# Side-chain swaps in an antibody Fv designed against ribosomal protein L29

A helical surface that mixes tyrosines and leucines with charged and polar residues poses a double problem: a binder must cover the nonpolar groups without stranding the polar ones away from water. Here that surface belongs to the 50S ribosomal protein L29 of Enterococcus, and the binder is an antibody Fv. All structures and binding effects described here come from computation rather than experiment.

Target sequence: MSYTPKQEILIRELATEKIQDLQHLLHDKRGSLSDRQRETSNRDLKDYQELLYQNRLNLYTEKR

Starting Fv: VH: EVQLVQSGAEVKKPGESLKISCKGSGYDFTSLLLGWVRQMPGKGLEWMGYIYPKNSKTRYSEKFKVQVTISADKSISTAYLQWSSLKASDTAMYYCARDGPYIVSPGTLAVWGQGTLVTVSS VL: DIVMTQTPLSLSVTPGQPASISCRSSQSVLDSEGLQWLHWYLQKPGQSPQLLIYEGSNRFSGVPDRFSGSGSGTDFTLKISRVEAEDVGVYYCMQSLQVPATFGQGTKVEIK

Backbone model:
């Protein structure tokens, strides 16, 4: 299943916001994250970065 | 930790076939573009193409599109560059390179292999 | 194809002095979200290229802060605030916005 170009842009915007939130959590607000919370947040960060990477491939280089 | 290890130097004659390899380790091989770059002796860098190992999709510079084939074997985290019939003008250093996992613009060649020197002469 | 033009092609610098390299693209490498698909690489003598700056101005992991990138659209600059002996090599800009990705011709940096 593929999304429309407009939906792909919305996904990019949401993923970007989530990445920023996770980066703040991991770097600015953390002396108190547990090891498990840190691991989960890092994994989520990676997943959103991969989503944004794939979204950009679809919009700019891979559509042809 | 993250490494791209390329196959060794090759000395070939015109008309011979060749397949060189680039093995990735220390990351999820399928998750990032892997590109190939040519550098002719004494010259600059030339982008040849990439493969997205997740789906095997390839894109080529038009200059190289009929000259080489880019492929990958996900089961051994290895990408390939191959020629069916080498020419003397194929003499060059060939690099593989992959994107960084936290760099979100595709095609940002962040990690490079050590290069494979291919010499084609009579 | 997007043509990347570097100036100068060769640069000889006294140690400790600044250096500046220009890269101009024939088309904008800025996307609609403000992201610049322009990257800088250094190839030291006898080595593979290494990424220095990605997306116009971001330093890659392990790159000293004396390296900075700036510019927008079609005009980009790499600056080295204080050139050191280990900075010798050929610097390339590259765009990845359009296939084929394209490199500049390279700028050779030497120490006087």
């Amino acid at each position: 299943m593929s999304y429309t170009p407009k939906q792909e842009i919305l996904i990019r915007e949401l993923a970007t916001e989530k990445i920023q939130d996770l980066q703040h959590l991991l770097h600015d607000k953390r002396g108190s994250l547990s090891d498990r919370q840190r691991e989960t947040s890092n994994r989520d960060l990676k997943d959103y970065q991969e989503l944004l990477y794939q979204n950009r491939l679809n919009l700019y280089t891979e559509k042809r | 930790e993250v490494q791209l290890v390329q196959s060794g130097a090759e000395v070939k004659k015109p008309g011979e076939s060749l397949k060189i390899s680039c093995k990735g380790s220390g990351y999820d091989f399928t998750s990032l573009l892997l590109g190939w770059v040519r550098q002719m002796p004494g010259k600059g860098l030339e982008w040849m193409g990439y493969i997205y190992p997740k789906n095997s999709k390839t894109r080529y510079s038009e200059k190289f599109k009929v000259q080489v084939t880019i492929s990958a074997d996900k089961s051994i985290s290895t990408a390939y560059l191959q020629w069916s019939s080498l020419k003397a003008s194929d003499t060059a250093m060939y690099y593989c390179a992959r994107d960084g996992p936290y760099i979100v613009s595709p095609g940002t060649l962040a990690v490079w292999g050590q290069g494979t020197l291919v010499t084609v002469s009579s | 194809d997007i043509v990347m033009t570097q100036t100068p092609l060769s640069l000889s610098v006294t140690p400790g002095q600044p250096a500046s390299i220009s890269c101009r693209s024939s088309q904008s490498v800025l996307d609609s979200e403000g992201l610049q698909w322009l990257h800088w690489y250094l190839q030291k003598p006898g080595q593979s290229p290494q990424l220095l700056i990605y997306e116009g101005s971001n330093r890659f992991s392990g790159v000293p802060d004396r390296f900075s990138g700036s510019g927008s659209g079609t005009d980009f600059t790499l600056k080295i605030s204080r050139v050191e002996a280990e900075d010798v090599g050929v610097y390339y800009c590259m765009q990845s916005l359009q296939v084929p990705a394209t490199f500049g011709q390279g700028t050779k940096v030497e120490i006087k």

Numbering runs sequentially along each chain rather than by an antibody convention. Each mutant is built on, and compared with, the baseline, meaning the best design so far.

## 1. Heavy-chain L32→V

Heavy-chain L32, in CDR-H1, rests against target Y53. The binder bearing L32→V is predicted to outperform the starting design and becomes the baseline. Valine keeps the Y53 contact while the pose shifts: heavy-chain S31 gains a backbone hydrogen bond to target Q54, and heavy-chain L33 and Y50 reach target Y60 and T61, respectively. The shorter side chain may let the Fv settle more snugly.

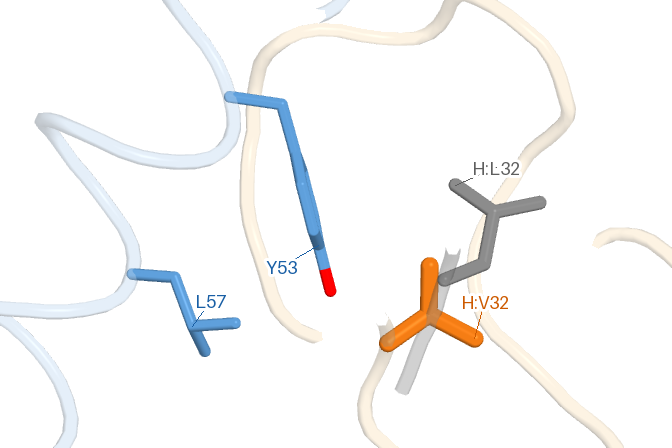
Heavy-chain L32→V beside target Y53 and L57, with the old side chain gray, the new one orange and target residues blue. These views use one predicted model apiece and draw its polar contacts as dashes; the text goes by what most predictions agree on, which may be fewer bonds.

## 2. Heavy-chain L33→W

Heavy-chain L33 makes a backbone hydrogen bond to target Y53 and lies against target L57 and Y60. Once L33→W is in the sequence, computed affinity is far lower. The mutant cannot be placed reliably on the target, so its contacts are unknown; the indole is plausibly too large for this space.

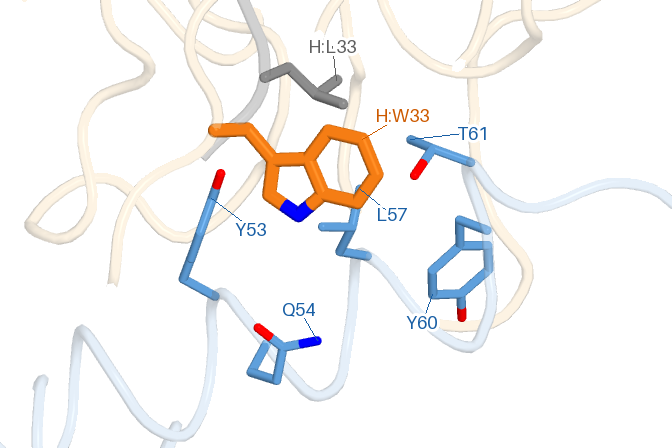
Heavy-chain L33→W among target Y53, Q54, L57, Y60 and T61.

## 3. Heavy-chain Y50→V and R59→D

In CDR-H2, heavy-chain Y50 contacts target Y60 and T61, and heavy-chain R59 hydrogen-bonds to the backbone of target K63 and R64. With Y50→V and R59→D, the modelled interaction loses strength against the baseline. Valine finds no lasting contact, and aspartate only grazes R64. Lost packing, lost hydrogen bonds or both could be responsible.

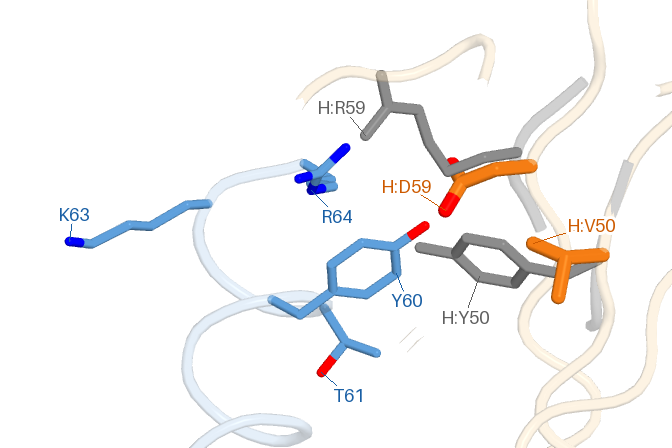
Heavy-chain Y50→V and R59→D with target Y60, T61, K63 and R64.

## 4. Heavy-chain Y50→W

This swap enlarges the heavy-chain ring that meets target Y60 and T61. Y50→W yields a binder predicted to be roughly equivalent to the baseline, and it is not retained. Tryptophan keeps both contacts, suggesting room for a larger aromatic. Light-chain D31 gains a salt bridge to target R56 and light-chain S96 a backbone hydrogen bond to target Y60, while light-chain V99 loses its Y60 contact.

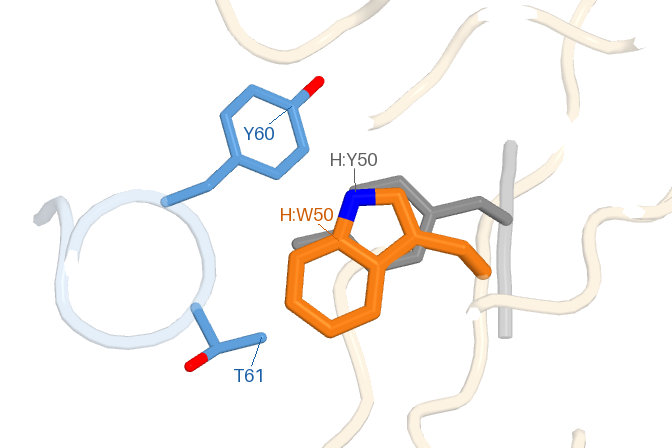
Heavy-chain Y50→W beside target Y60 and T61.

## 5. Heavy-chain D99→Y

Heavy-chain D99, in CDR-H3, both touches and hydrogen-bonds to target Y53. The binder bearing D99→Y is predicted to fall far short of the baseline. No dependable bound arrangement emerges. A bulky ring in place of a short carboxylate probably disrupts the hydrogen bond and crowds Y53.

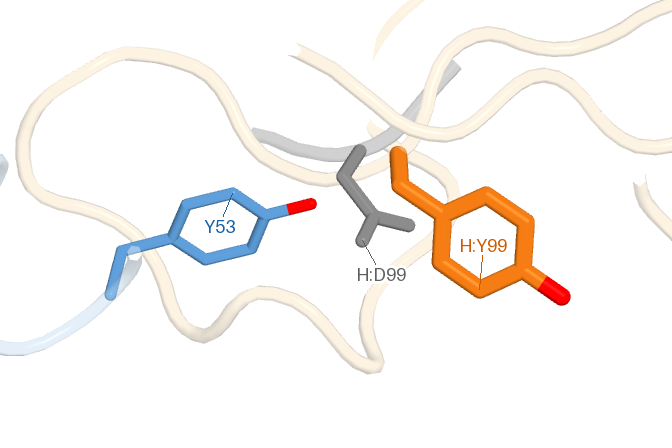
Heavy-chain D99→Y near target Y53, with the mutant laid onto the baseline pose.

## 6. Heavy-chain D99→Y and V104→A

The same swap opposite target Y53 is paired with heavy-chain V104→A, which trims a side chain contacting target Q49 and L52. With both in place, expected affinity is far below the baseline's. The pose is again uncertain. Alanine offers no evident rescue, and its own effect cannot be read because D99→Y alone already causes a large drop.

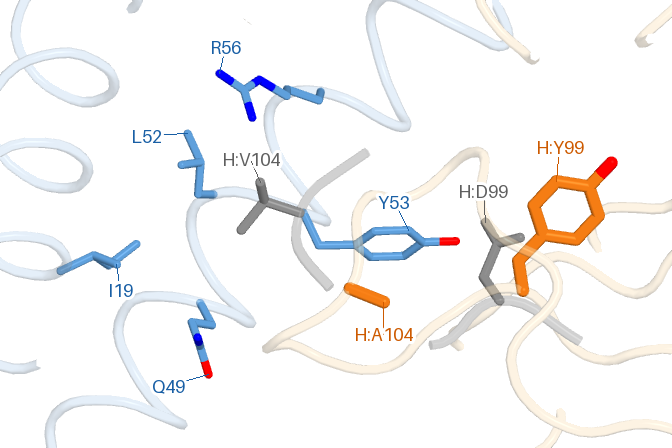
Heavy-chain D99→Y and V104→A laid onto the baseline pose, near target Q49, L52, Y53 and R56.

## 7. Heavy-chain V32→H

Heavy-chain V32 sits against target Y53. The interaction made by the V32→H mutant is computed to lose strength. Histidine still meets Y53, but heavy-chain Y102 loses contact with target E50. A larger, more polar ring may fit less comfortably than compact valine.

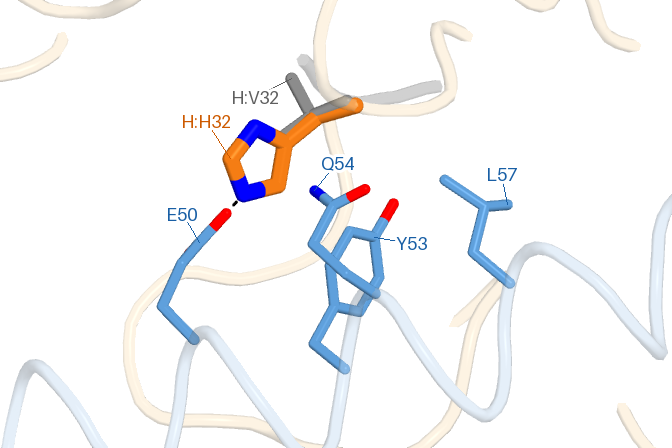
Heavy-chain V32→H with target E50, Y53, Q54 and L57.

## 8. Heavy-chain R59→W and Y102→H

Heavy-chain R59 bonds to the backbone of target K63 and R64, while heavy-chain Y102, in CDR-H3, spans target K46, Q49 and E50. Together, R59→W and Y102→H are predicted to yield a looser binder. Tryptophan lies on target L57 and T61 instead, and histidine merely brushes Q49. The contacts gained in mutant 1 also disappear. Either swap could account for the decline.

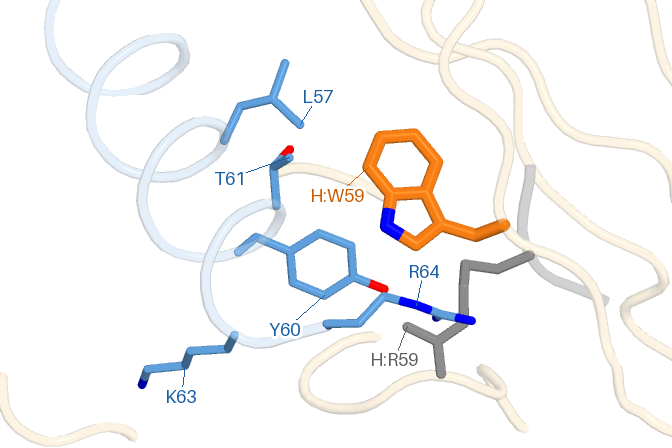
Heavy-chain R59→W with target L57, Y60, T61, K63 and R64.

## 9. Heavy-chain Y52→N

Heavy-chain Y52, in CDR-H2, covers target L57 and T61. The binder bearing Y52→N is predicted to perform much like the baseline, which stays unchanged. In a shifted pose, heavy-chain N52 and Y50 hydrogen-bond to target E62, and heavy-chain K57 to its backbone. Heavy-chain L33 and Y50 leave target Y60, and heavy-chain R59 loses its bond to target K63. The gains and losses apparently balance.

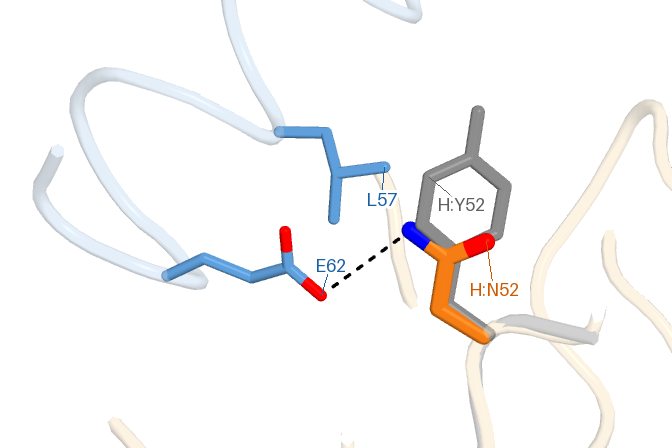
Heavy-chain Y52→N near target L57 and E62, with the old binder laid onto the new pose.

## 10. Heavy-chain S105→V and light-chain E33→A

Heavy-chain S105 only skims target Y53, whereas light-chain E33, in CDR-L1, forms salt bridges with target R12 and R56. Once S105→V and E33→A are present, predicted affinity is lower. Both new side chains make marginal contact, and heavy-chain Y102 leaves target E50. Losing the salt bridges may outweigh new light-chain contacts from L35 to target R56 and S96 to target Y60, although neither swap is tested alone.

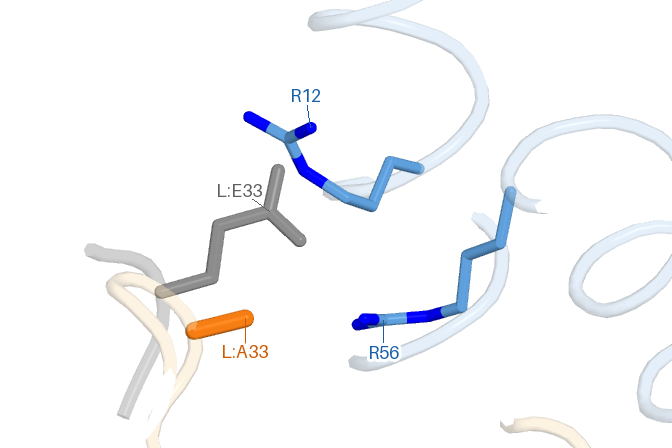
Light-chain E33→A with target R12 and R56.

## 11. Heavy-chain V32→G

V32→G removes the heavy-chain side chain that leans on target Y53. The modelled interaction weakens relative to the baseline. Glycine makes only faint contact with target Y53 and L57, and it may also loosen the loop. Since valine also beats leucine and histidine, this position seems to prefer modest nonpolar bulk.

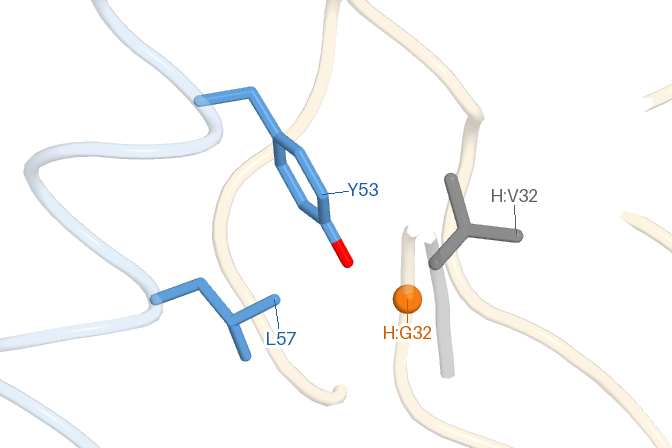
Heavy-chain V32→G beside target Y53 and L57.

## 12. Heavy-chain D99→V and light-chain L97→Q

Heavy-chain D99 hydrogen-bonds to target Y53; light-chain L97, in CDR-L3, scarcely reaches target Y60 and K63. D99→V with L97→Q is expected to yield a far looser binder. Valine touches Y53 without the hydrogen bond, and glutamine stays peripheral. Heavy-chain V104 and light-chain S96 gain backbone hydrogen bonds to target R56 and Y60, respectively, while heavy-chain Y102 loses target E50. Given mutant 5, the missing aspartate is the likelier cause, though the glutamine may contribute.

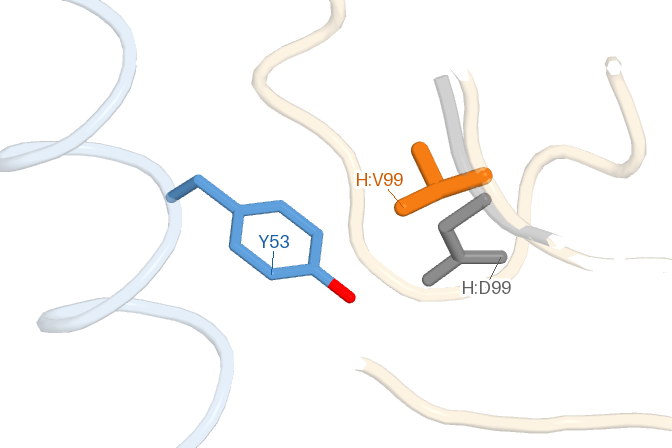
Heavy-chain D99→V beside target Y53.

## 13. Heavy-chain Y102→D and light-chain E33→R

Heavy-chain Y102 lies across target K46, Q49 and E50, and light-chain E33 pairs with target R12 and R56. The binder bearing Y102→D and E33→R is predicted to underperform the baseline by a wide margin. Without a trustworthy pose, contacts cannot explain this. Chemically, the new arginine could repel both target arginines, while aspartate gives up aromatic surface and brings negative charge near E50.

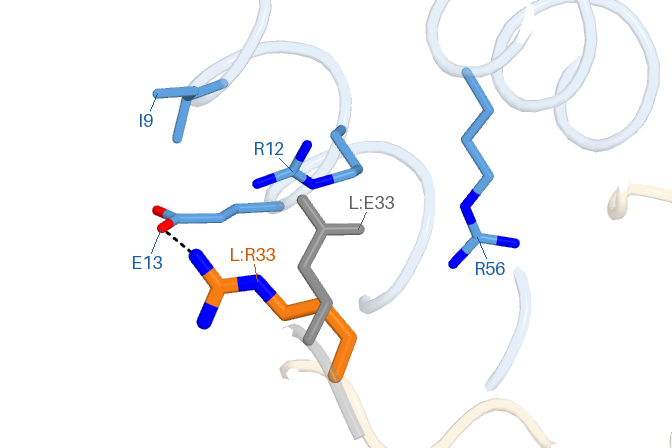
Light-chain E33→R with target I9, R12, E13 and R56.

## 14. Heavy-chain Y50→H and Y52→F

Heavy-chain Y50 and Y52 meet target Y60 and L57, respectively, and share target T61. With Y50→H and Y52→F in the sequence, computed affinity is lower. The new rings keep Y60 and L57, but both lose T61, and light-chain E33 loses its salt bridge to target R56. These losses may explain the result, which cannot be assigned to one swap.

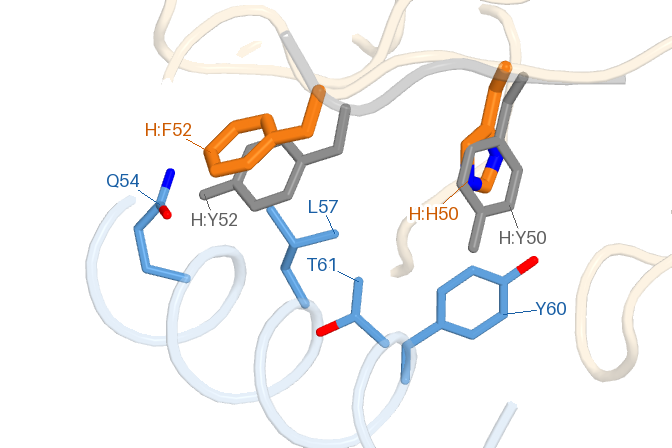
Heavy-chain Y50→H and Y52→F with target Q54, L57, Y60 and T61.

## 15. Heavy-chain R59→W

Here R59→W alone replaces the heavy-chain arginine bonded to the backbone of target K63 and R64. The interaction is predicted to lose strength. Tryptophan settles on target L57 and Y60, and the contacts gained in mutant 1 vanish again. This swap thus suffices for a decline without Y102→H, probably because added packing cannot replace the reach and hydrogen-bond donors of arginine.

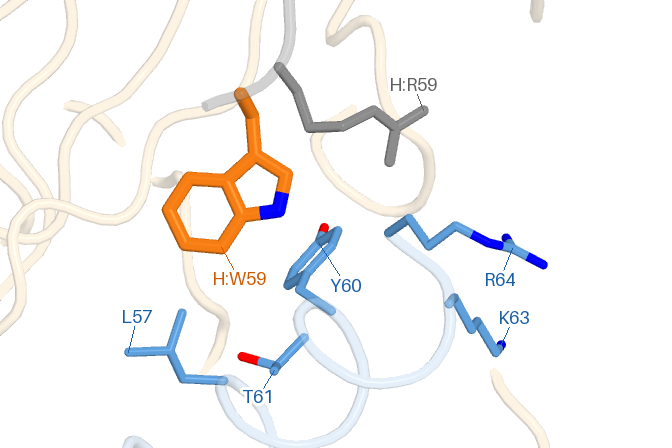
Heavy-chain R59→W among target L57, Y60, T61, K63 and R64.

## 16. Heavy-chain Y52→H and G100→N

Heavy-chain Y52 rests on target L57 and T61, while heavy-chain G100, in CDR-H3, has no persistent target contact. Y52→H with G100→N is predicted to yield a tighter binder, which becomes the baseline. Histidine preserves both contacts, asparagine lightly touches target Y53, and light-chain S96 gains a backbone hydrogen bond to target Y60. That bond also appears in mutants that do not improve, so the contacts leave the gain largely unexplained, and neither swap can be credited alone.

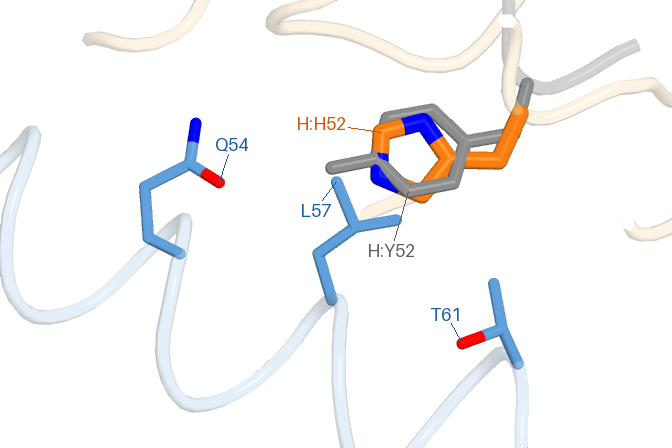
Heavy-chain Y52→H with target Q54, L57 and T61.

## What the target asks of a binder

The best design is mutant 16, carrying heavy-chain L32→V, Y52→H and G100→N. It is predicted to bind far better than the starting Fv, and its interface is modelled with moderate confidence.

Final Fv: VH: EVQLVQSGAEVKKPGESLKISCKGSGYDFTSVLLGWVRQMPGKGLEWMGYIHPKNSKTRYSEKFKVQVTISADKSISTAYLQWSSLKASDTAMYYCARDNPYIVSPGTLAVWGQGTLVTVSS VL: DIVMTQTPLSLSVTPGQPASISCRSSQSVLDSEGLQWLHWYLQKPGQSPQLLIYEGSNRFSGVPDRFSGSGSGTDFTLKISRVEAEDVGVYYCMQSLQVPATFGQGTKVEIK

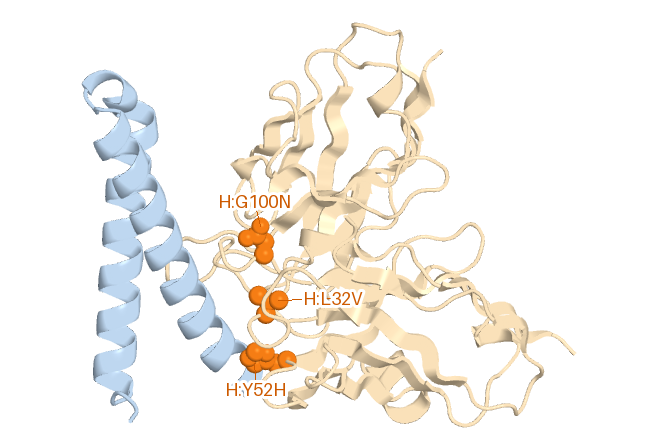
The whole final complex, with the target pale blue, the binder pale orange and the side chains that differ from the start as orange spheres.

The modelled interface centres on target Y53, L57 and Y60, all contacted by heavy-chain L33 and P106, with light-chain W37, S96 and V99 also meeting Y60. Around Y53, the predictions favor a compact valine at heavy-chain 32, leucine over tryptophan at 33 and a hydrogen-bonding aspartate at 99. Toward target T61 they are more tolerant: heavy-chain 50 accepts tyrosine or tryptophan, and 52 accepts tyrosine or asparagine, with histidine favored in combination with asparagine at 100.

At the edges, the predictions favor heavy-chain R59 for the backbone of target K63 and R64. On the evidence of paired swaps only, they also favor an acidic light-chain 33 facing target R12, and heavy-chain Y102 across target K46, Q49 and E50. They argue most strongly against tryptophan at heavy-chain 33, replacing heavy-chain D99, and combining a positive light-chain 33 with a negative heavy-chain 102.